# Editing a nanobody against a phage ABA sandwich domain

The target is a bacterial phage ABA sandwich domain-containing protein: MPEQFNFEKSFPAITEWVHSHGWIEIGQTDEEQSFIRAIDEGGLVWEGKSGYPSLDHALLAMEKALKKWGEENG

The starting binder is a nanobody: QVQLQESGGGLVQAGGSLRLSCAASGSTVEDNFTTWYRQAPGKQREWVATMFEGDLEDYASSVEGRFTLSRDNAKNTVYLQMNSLKPEDTAVYYCNLEEDSPDYWGQGTQVTVSS

The two are predicted to dock like this:
């Protein structure tokens, strides 16, 4: 039986964000900045911490934040 | 206001066990990420384990297989069961509740593992 991987099923709020609202950025620059951010045409909508124990943790934090954003703005 | 109260630390011999508790008020452990960190004297604070939403957990490689997270939503408490303790597990253990704003931190509970 085929193994099933489905990012969109695991991260529905991030998926809705990038399909319908804006984009995301992952990674720090030379300046002190957050590790992960959600952005639209109006600018920065949400940003995470400067570091996380793992990439999975950072994505789960953004998923939770964008879920809340959708409930408040959708 | 959000407050966290850690408990369950103490002195234990190597190979022993302790269960730490992080009891929250003003917010819920069910809806937020709860993370355990530890800090030994003269060292940087070190990530230990995170309880995410639902059943998701993650552990530092140094404790995986020995430490286990659990959550009691009715008591609004996250537990860290620490088995097969080693002297290098000696540290102050801190609970962190990760909301969307600034994180909240407990006061810490001392764990000392003697040989």
């Amino acid at each position: 039986m085929p193994e099933q991987f489905n990012f969109e099923k695991s991260f529905p709020a991030i998926t809705e964000w990038v399909h319908s609202h804006g984009w995301i950025e992952i990674g720090q620059t030379d300046e002190e900045q957050s590790f992960i951010r959600a952005i639209d045409e109006g600018g920065l909508v949400w940003e995470g911490k400067s570091g996380y124990p793992s990439l999975d943790h950072a994505l789960l934090a953004m998923e939770k934040a964008l879920k809340k954003w959708g409930e408040e703005n959708g | 206001q959000v407050q966290l109260q850690e408990s369950g630390g103490g002195l234990v011999q190597a190979g022993g066990s302790l269960r730490l508790s992080c009891a929250a008020s003003g917010s819920t452990v069910e809806d937020n990420f709860t993370t355990w960190y530890r800090q030994a004297p003269g060292k940087q604070r070190e990530w230990v384990a995170t309880m995410f939403e639902g059943d998701l957990e993650d552990y530092a490689s140094s404790v995986e297989g020995r430490f286990t997270l659990s959550r009691d939503n009715a008591k609004n408490t996250v537990y860290l069961q620490m088995n097969s303790l080693k002297p290098e597990d000696t540290a102050v253990y801190y609970c962190n509740l990760e909301e969307d704003s600034p994180d909240y931190w407990g006061q810490g509970t001392q764990v000392t593992v003697s040989s």

Every structure and binding outcome here is computed, not measured. Residues are numbered sequentially along each chain, without an antibody scheme.

The nanobody sits against a target helix carrying H57, L60, A61 and K64. In CDR1, F33 touches all four and N32 hydrogen-bonds to K64. In CDR2, T50, F52 and L56 together cover target H57 and L60, while E53 forms a salt bridge with target K67. Framework W47 rests on target P53. In CDR3, E98 and D103 pair with target K49, and D100 hydrogen-bonds to target W46.

Each mutant edits the binder and is compared with the baseline, the best design so far.

## E98Y/D103Q

What happens when two CDR3 acids become neutral?

Result: The mutant is predicted to bind much worse, and its placement is uncertain. Neither tyrosine nor glutamine can keep the salt bridges to target K49, a likely cost. Binder E98 also supplies a hydrogen bond to target H57 in the baseline.

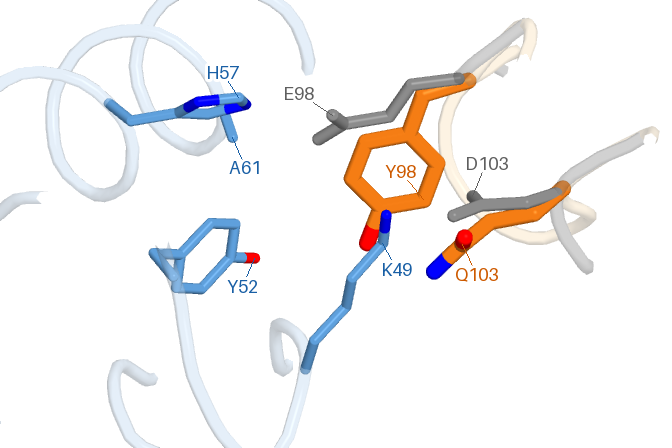
E98Y/D103Q laid onto the baseline pose near target K49 and H57, with old side chains gray, new ones orange and target residues blue. Here and below, any dashes link polar atoms that lie close in one sampled model; the description keeps to bonds found in a majority of the models.

## D31T/D103Y

Can threonine and tyrosine replace two aspartates?

Result: This is a far poorer predicted binder, with no reliable pose. Binder D31 only grazes target K64, so losing the charge that pairs D103 with target K49 seems the likelier cause.

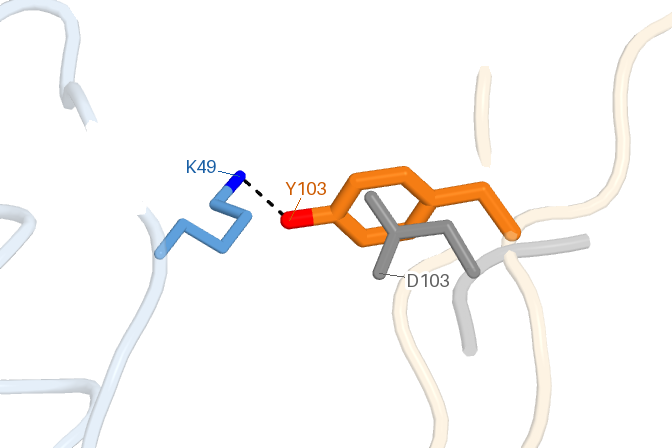
D103Y beside target K49.

## N32L/F33K

How does CDR1 fare with leucine and lysine?

Result: The pair is predicted to be severely damaging. No dependable complex emerges, but leucine cannot make asparagine's hydrogen bond to target K64, and lysine would put a like charge beside K64 in place of a nonpolar ring.

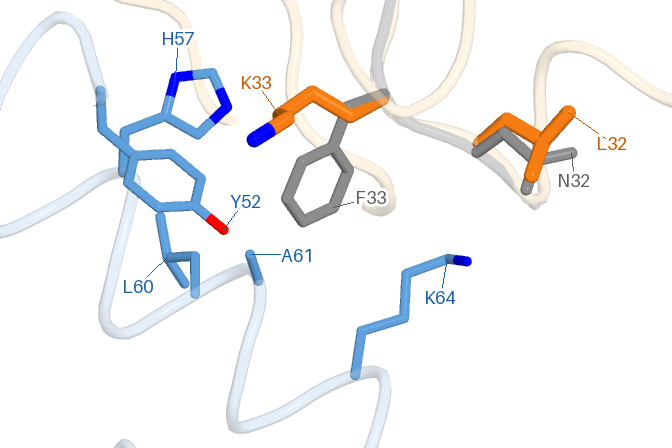
N32L/F33K laid onto the baseline pose, with target H57, L60, A61 and K64.

## F33L/D58S

What if position 33 takes leucine and position 58 serine?

Result: Predicted binding is much worse, and the pose is unresolved. Leucine is hydrophobic but may cover less of the helix than phenylalanine's flat ring. Binder D58 only brushes target S54, though its edit could contribute.

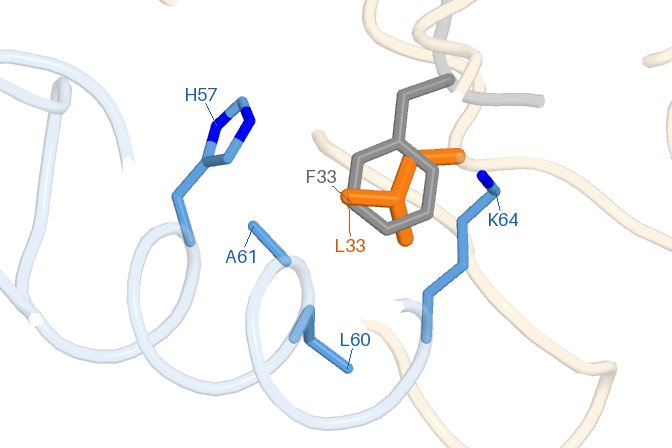
F33L with target H57, L60, A61 and K64.

## T50D/D103L

Suppose CDR2 gains an acid while CDR3 loses one?

Result: The mutant is a much poorer predicted binder and cannot be placed reliably. Leucine forfeits the salt bridge to target K49, while aspartate may be costly to bury where binder T50 meets target H57.

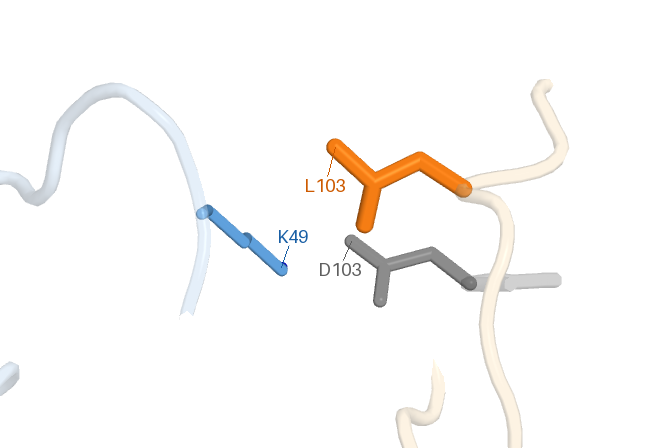
D103L laid onto the baseline pose beside target K49.

## N32L/L56Y

What do leucine in CDR1 and tyrosine in CDR2 do together?

Result: They are predicted to be very damaging, leaving no trustworthy pose. Binder N32 gives up the amide that bonds to target K64, and tyrosine may fit poorly where binder L56 meets target L60.

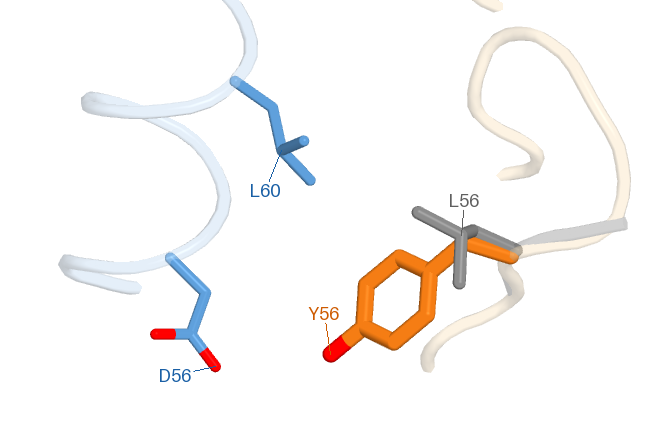
L56Y laid onto the baseline pose near target D56 and L60.

## F52Q/D100L

What follows when a ring turns polar and an acid turns nonpolar?

Result: The design is predicted to bind far worse. Its arrangement is uncertain, but glutamine probably covers target H57 and L60 less well than phenylalanine, and leucine's side chain cannot hydrogen-bond to target W46.

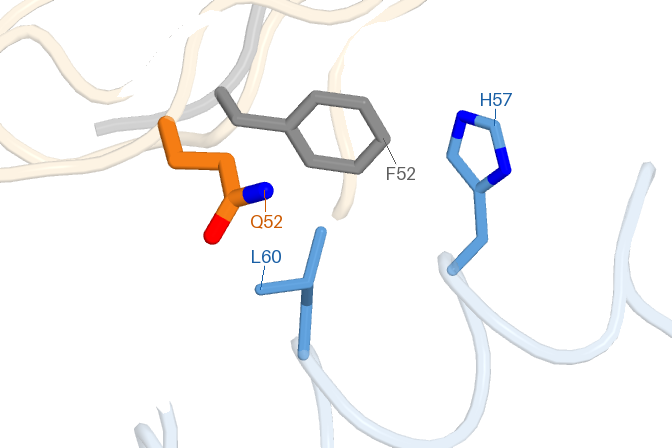
F52Q beside target H57 and L60.

## T50E/L56R

How does CDR2 respond to two long, charged side chains?

Result: This mutant is a far poorer predicted binder. Binder E50 keeps the contact with target H57 and adds a hydrogen bond, and R56 still lies against target L60, but the salt bridge from binder E53 to target K67 disappears. Burying charges may cost more than the new bond repays.

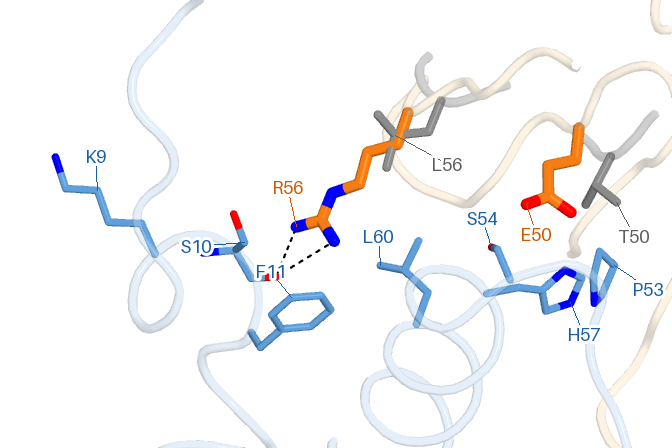
T50E/L56R with target residues including P53, S54, H57 and L60.

## F33W/D58Q

What about a larger ring at 33, with glutamine at 58?

Result: The mutant is predicted to bind worse. Tryptophan touches the same four helix residues, and Q58 gains hydrogen bonds to target S54 and D56. However, binder N32 loses its bond to target K64, and E53 its bridge to target K67. The bulkier ring may nudge those neighbors away.

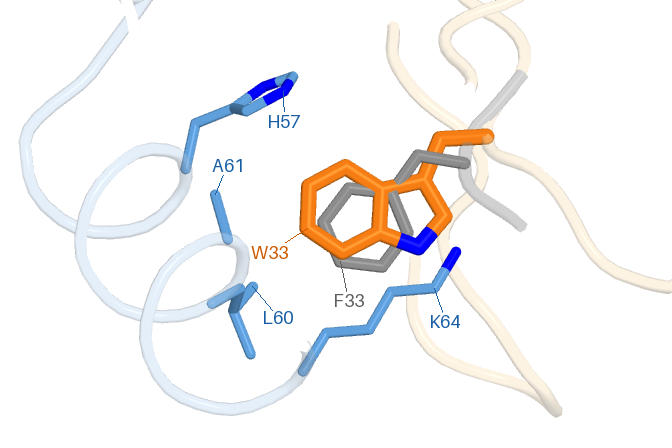
F33W against target H57, L60, A61 and K64.

## E53L/E57K

What happens when two CDR2 glutamates become leucine and lysine?

Result: This is a better predicted binder, and both edits enter the baseline. L53 gives up the salt bridge to target K67 but still lies against target K64, whose hydrocarbon stem may suit leucine. Binder position 57 makes no lasting contact before or after, so the contacts do not explain any part it plays.

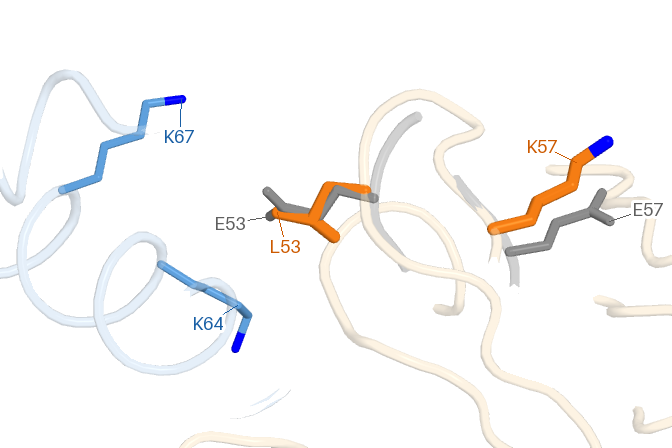
E53L/E57K with target K64 and K67.

## F33E/D103E

Can glutamate serve at both 33 and 103?

Result: The edits are predicted to be highly damaging, and no reliable pose is found. E103 keeps the charge that attracts target K49, albeit with a longer reach. Placing an acid over nonpolar target L60 and A61 seems the greater disruption.

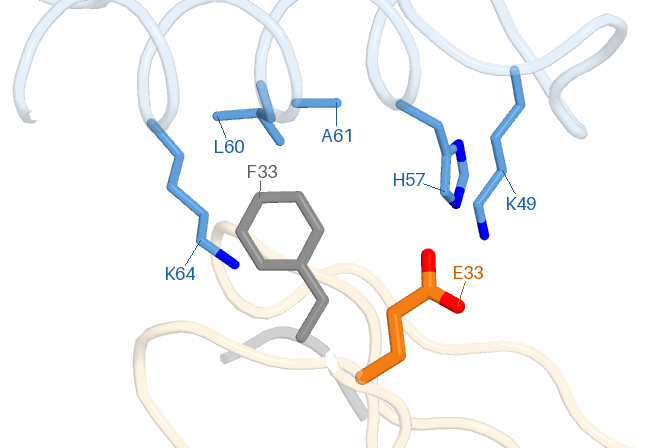
F33E near target K49, H57, L60, A61 and K64.

## S101T/P102V

What comes of editing two CDR3 residues that lack stable target contacts?

Result: The mutant is predicted to bind far better, and both edits join the baseline. T101 now nestles against target W46, G48 and K49, while V102 has no persistent contact. Binder D103 adds packing against K49, the D31 backbone bonds to target K64, and D100 regains its starting bond to W46, absent from the previous baseline. Threonine's extra methyl may fill a gap, and removing proline may let the loop settle; neither edit is tested alone.

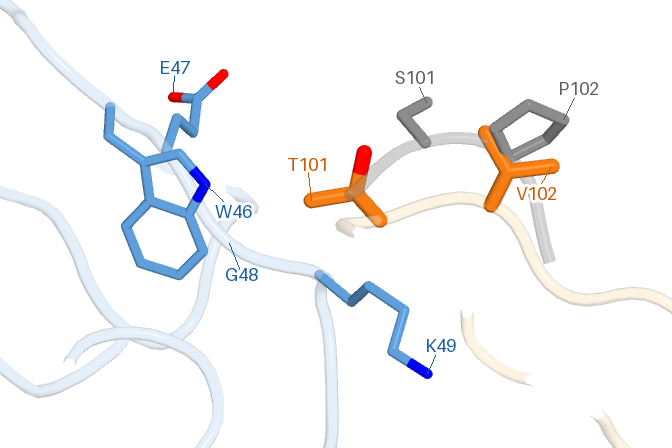
S101T/P102V beside target W46, E47, G48 and K49.

## N32Q/F33N

How do glutamine and asparagine perform side by side in CDR1?

Result: They make a much poorer predicted binder, with an unsettled pose. Asparagine is probably too small and polar to replace the ring on the helix, and the longer glutamine may misplace the bond to target K64.

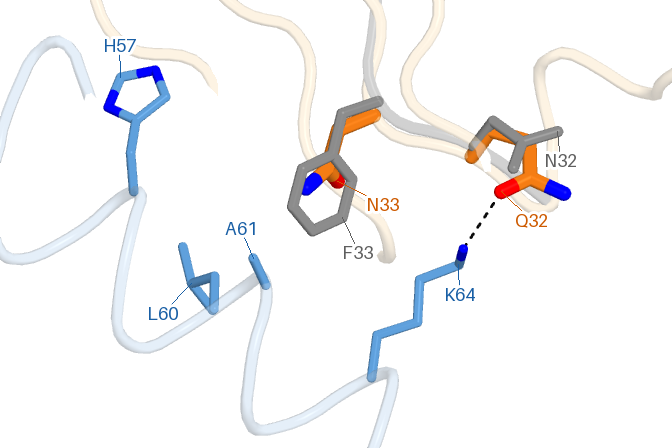
N32Q/F33N with target H57, L60, A61 and K64.

## F33D/T50S

What if two helix-facing side chains shrink?

Result: The design is predicted to bind much worse. D33 merely skims target K64, and S50 hardly reaches target H57. Binder W47 and D58 pick up contacts with H57, and D100 pairs with target K68, but CDR3 loses hydrogen bonds to H57 and W46, along with T101's contact with K49. The nanobody appears to shift as its helix packing thins.

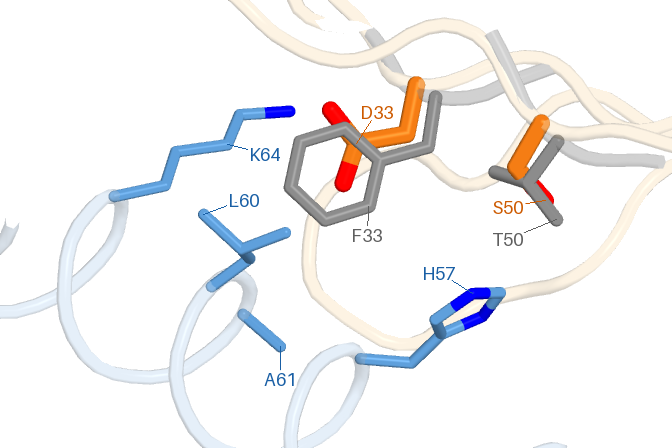
F33D/T50S near target H57, L60, A61 and K64.

## F52S/D58E

What does serine at 52 do alongside a longer acid at 58?

Result: The combination is predicted to be strongly damaging. S52 scarcely meets target L60, and E58 bonds to target S54 but approaches the like charge of target D56. Binder F33, T50 and D100 lose contacts with target K64, H57 and W46, respectively. A new salt bridge from D100 to target K68 apparently cannot compensate.

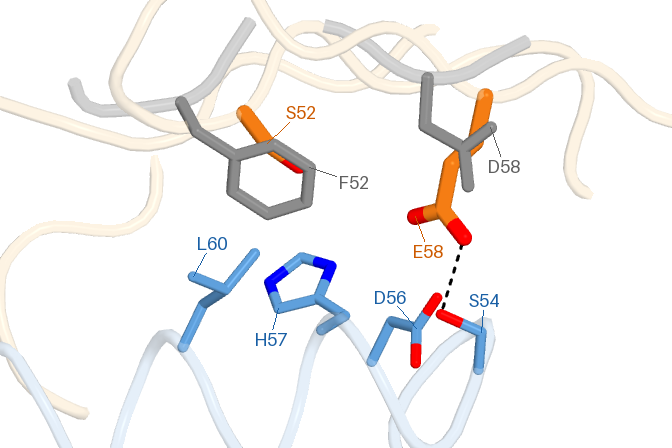
F52S/D58E with target S54, D56, H57 and L60.

## F52I/D103P

Can isoleucine and proline stand in at 52 and 103?

Result: This mutant is a far poorer predicted binder, with no clear placement. Branched isoleucine may not match the ring's fit over target H57 and L60. Proline removes the charge facing target K49 and may distort CDR3.

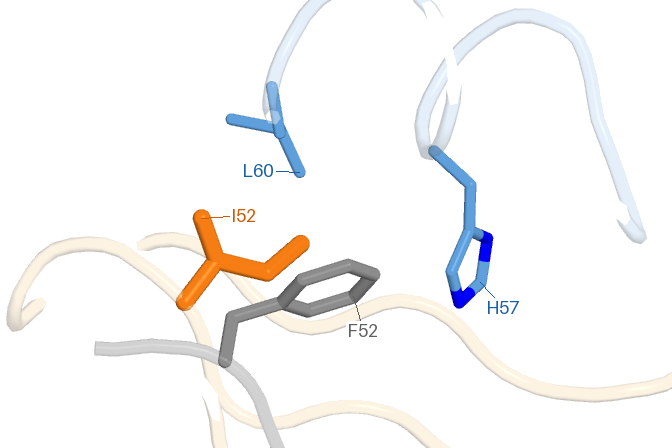
F52I beside target H57 and L60.

## What this target wants from a binder

The best design carries E53L/E57K/S101T/P102V, has a confidently modelled interface, and is predicted to bind far better than the start.

Its sequence is: QVQLQESGGGLVQAGGSLRLSCAASGSTVEDNFTTWYRQAPGKQREWVATMFLGDLKDYASSVEGRFTLSRDNAKNTVYLQMNSLKPEDTAVYYCNLEEDTVDYWGQGTQVTVSS

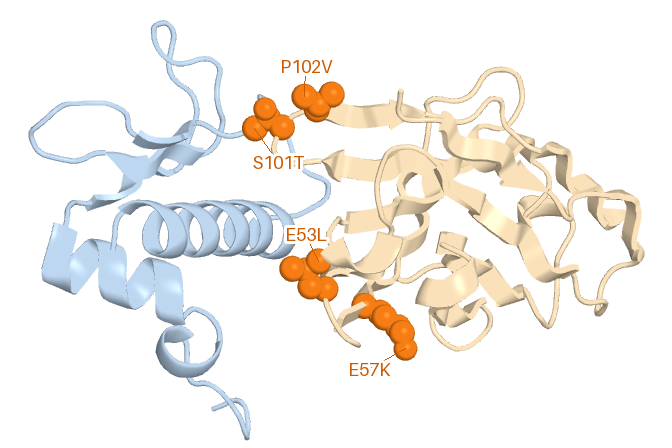
The final complex, with the target pale blue, the binder pale orange and the E53L/E57K/S101T/P102V side chains as orange spheres.

Because every mutant has two edits, preferences at single positions are inferences. Against the target helix, the predictions favor phenylalanine at binder positions 33 and 52, supported by uncharged T50 and L56. Target K64 appears well served by a hydrogen bond from N32 and packing from L53, which arrives together with K57.

Around target W46 to K49, the predictions favor acids at binder positions 98, 100 and 103, with T101 packed against the surface and V102 beside it.

They argue against shrinking, enlarging or charging the ring at 33, replacing the ring at 52, putting charges at 50 and 56, or removing the acids that pair with target K49. Extra hydrogen bonds do not appear to repay the loss of established contacts.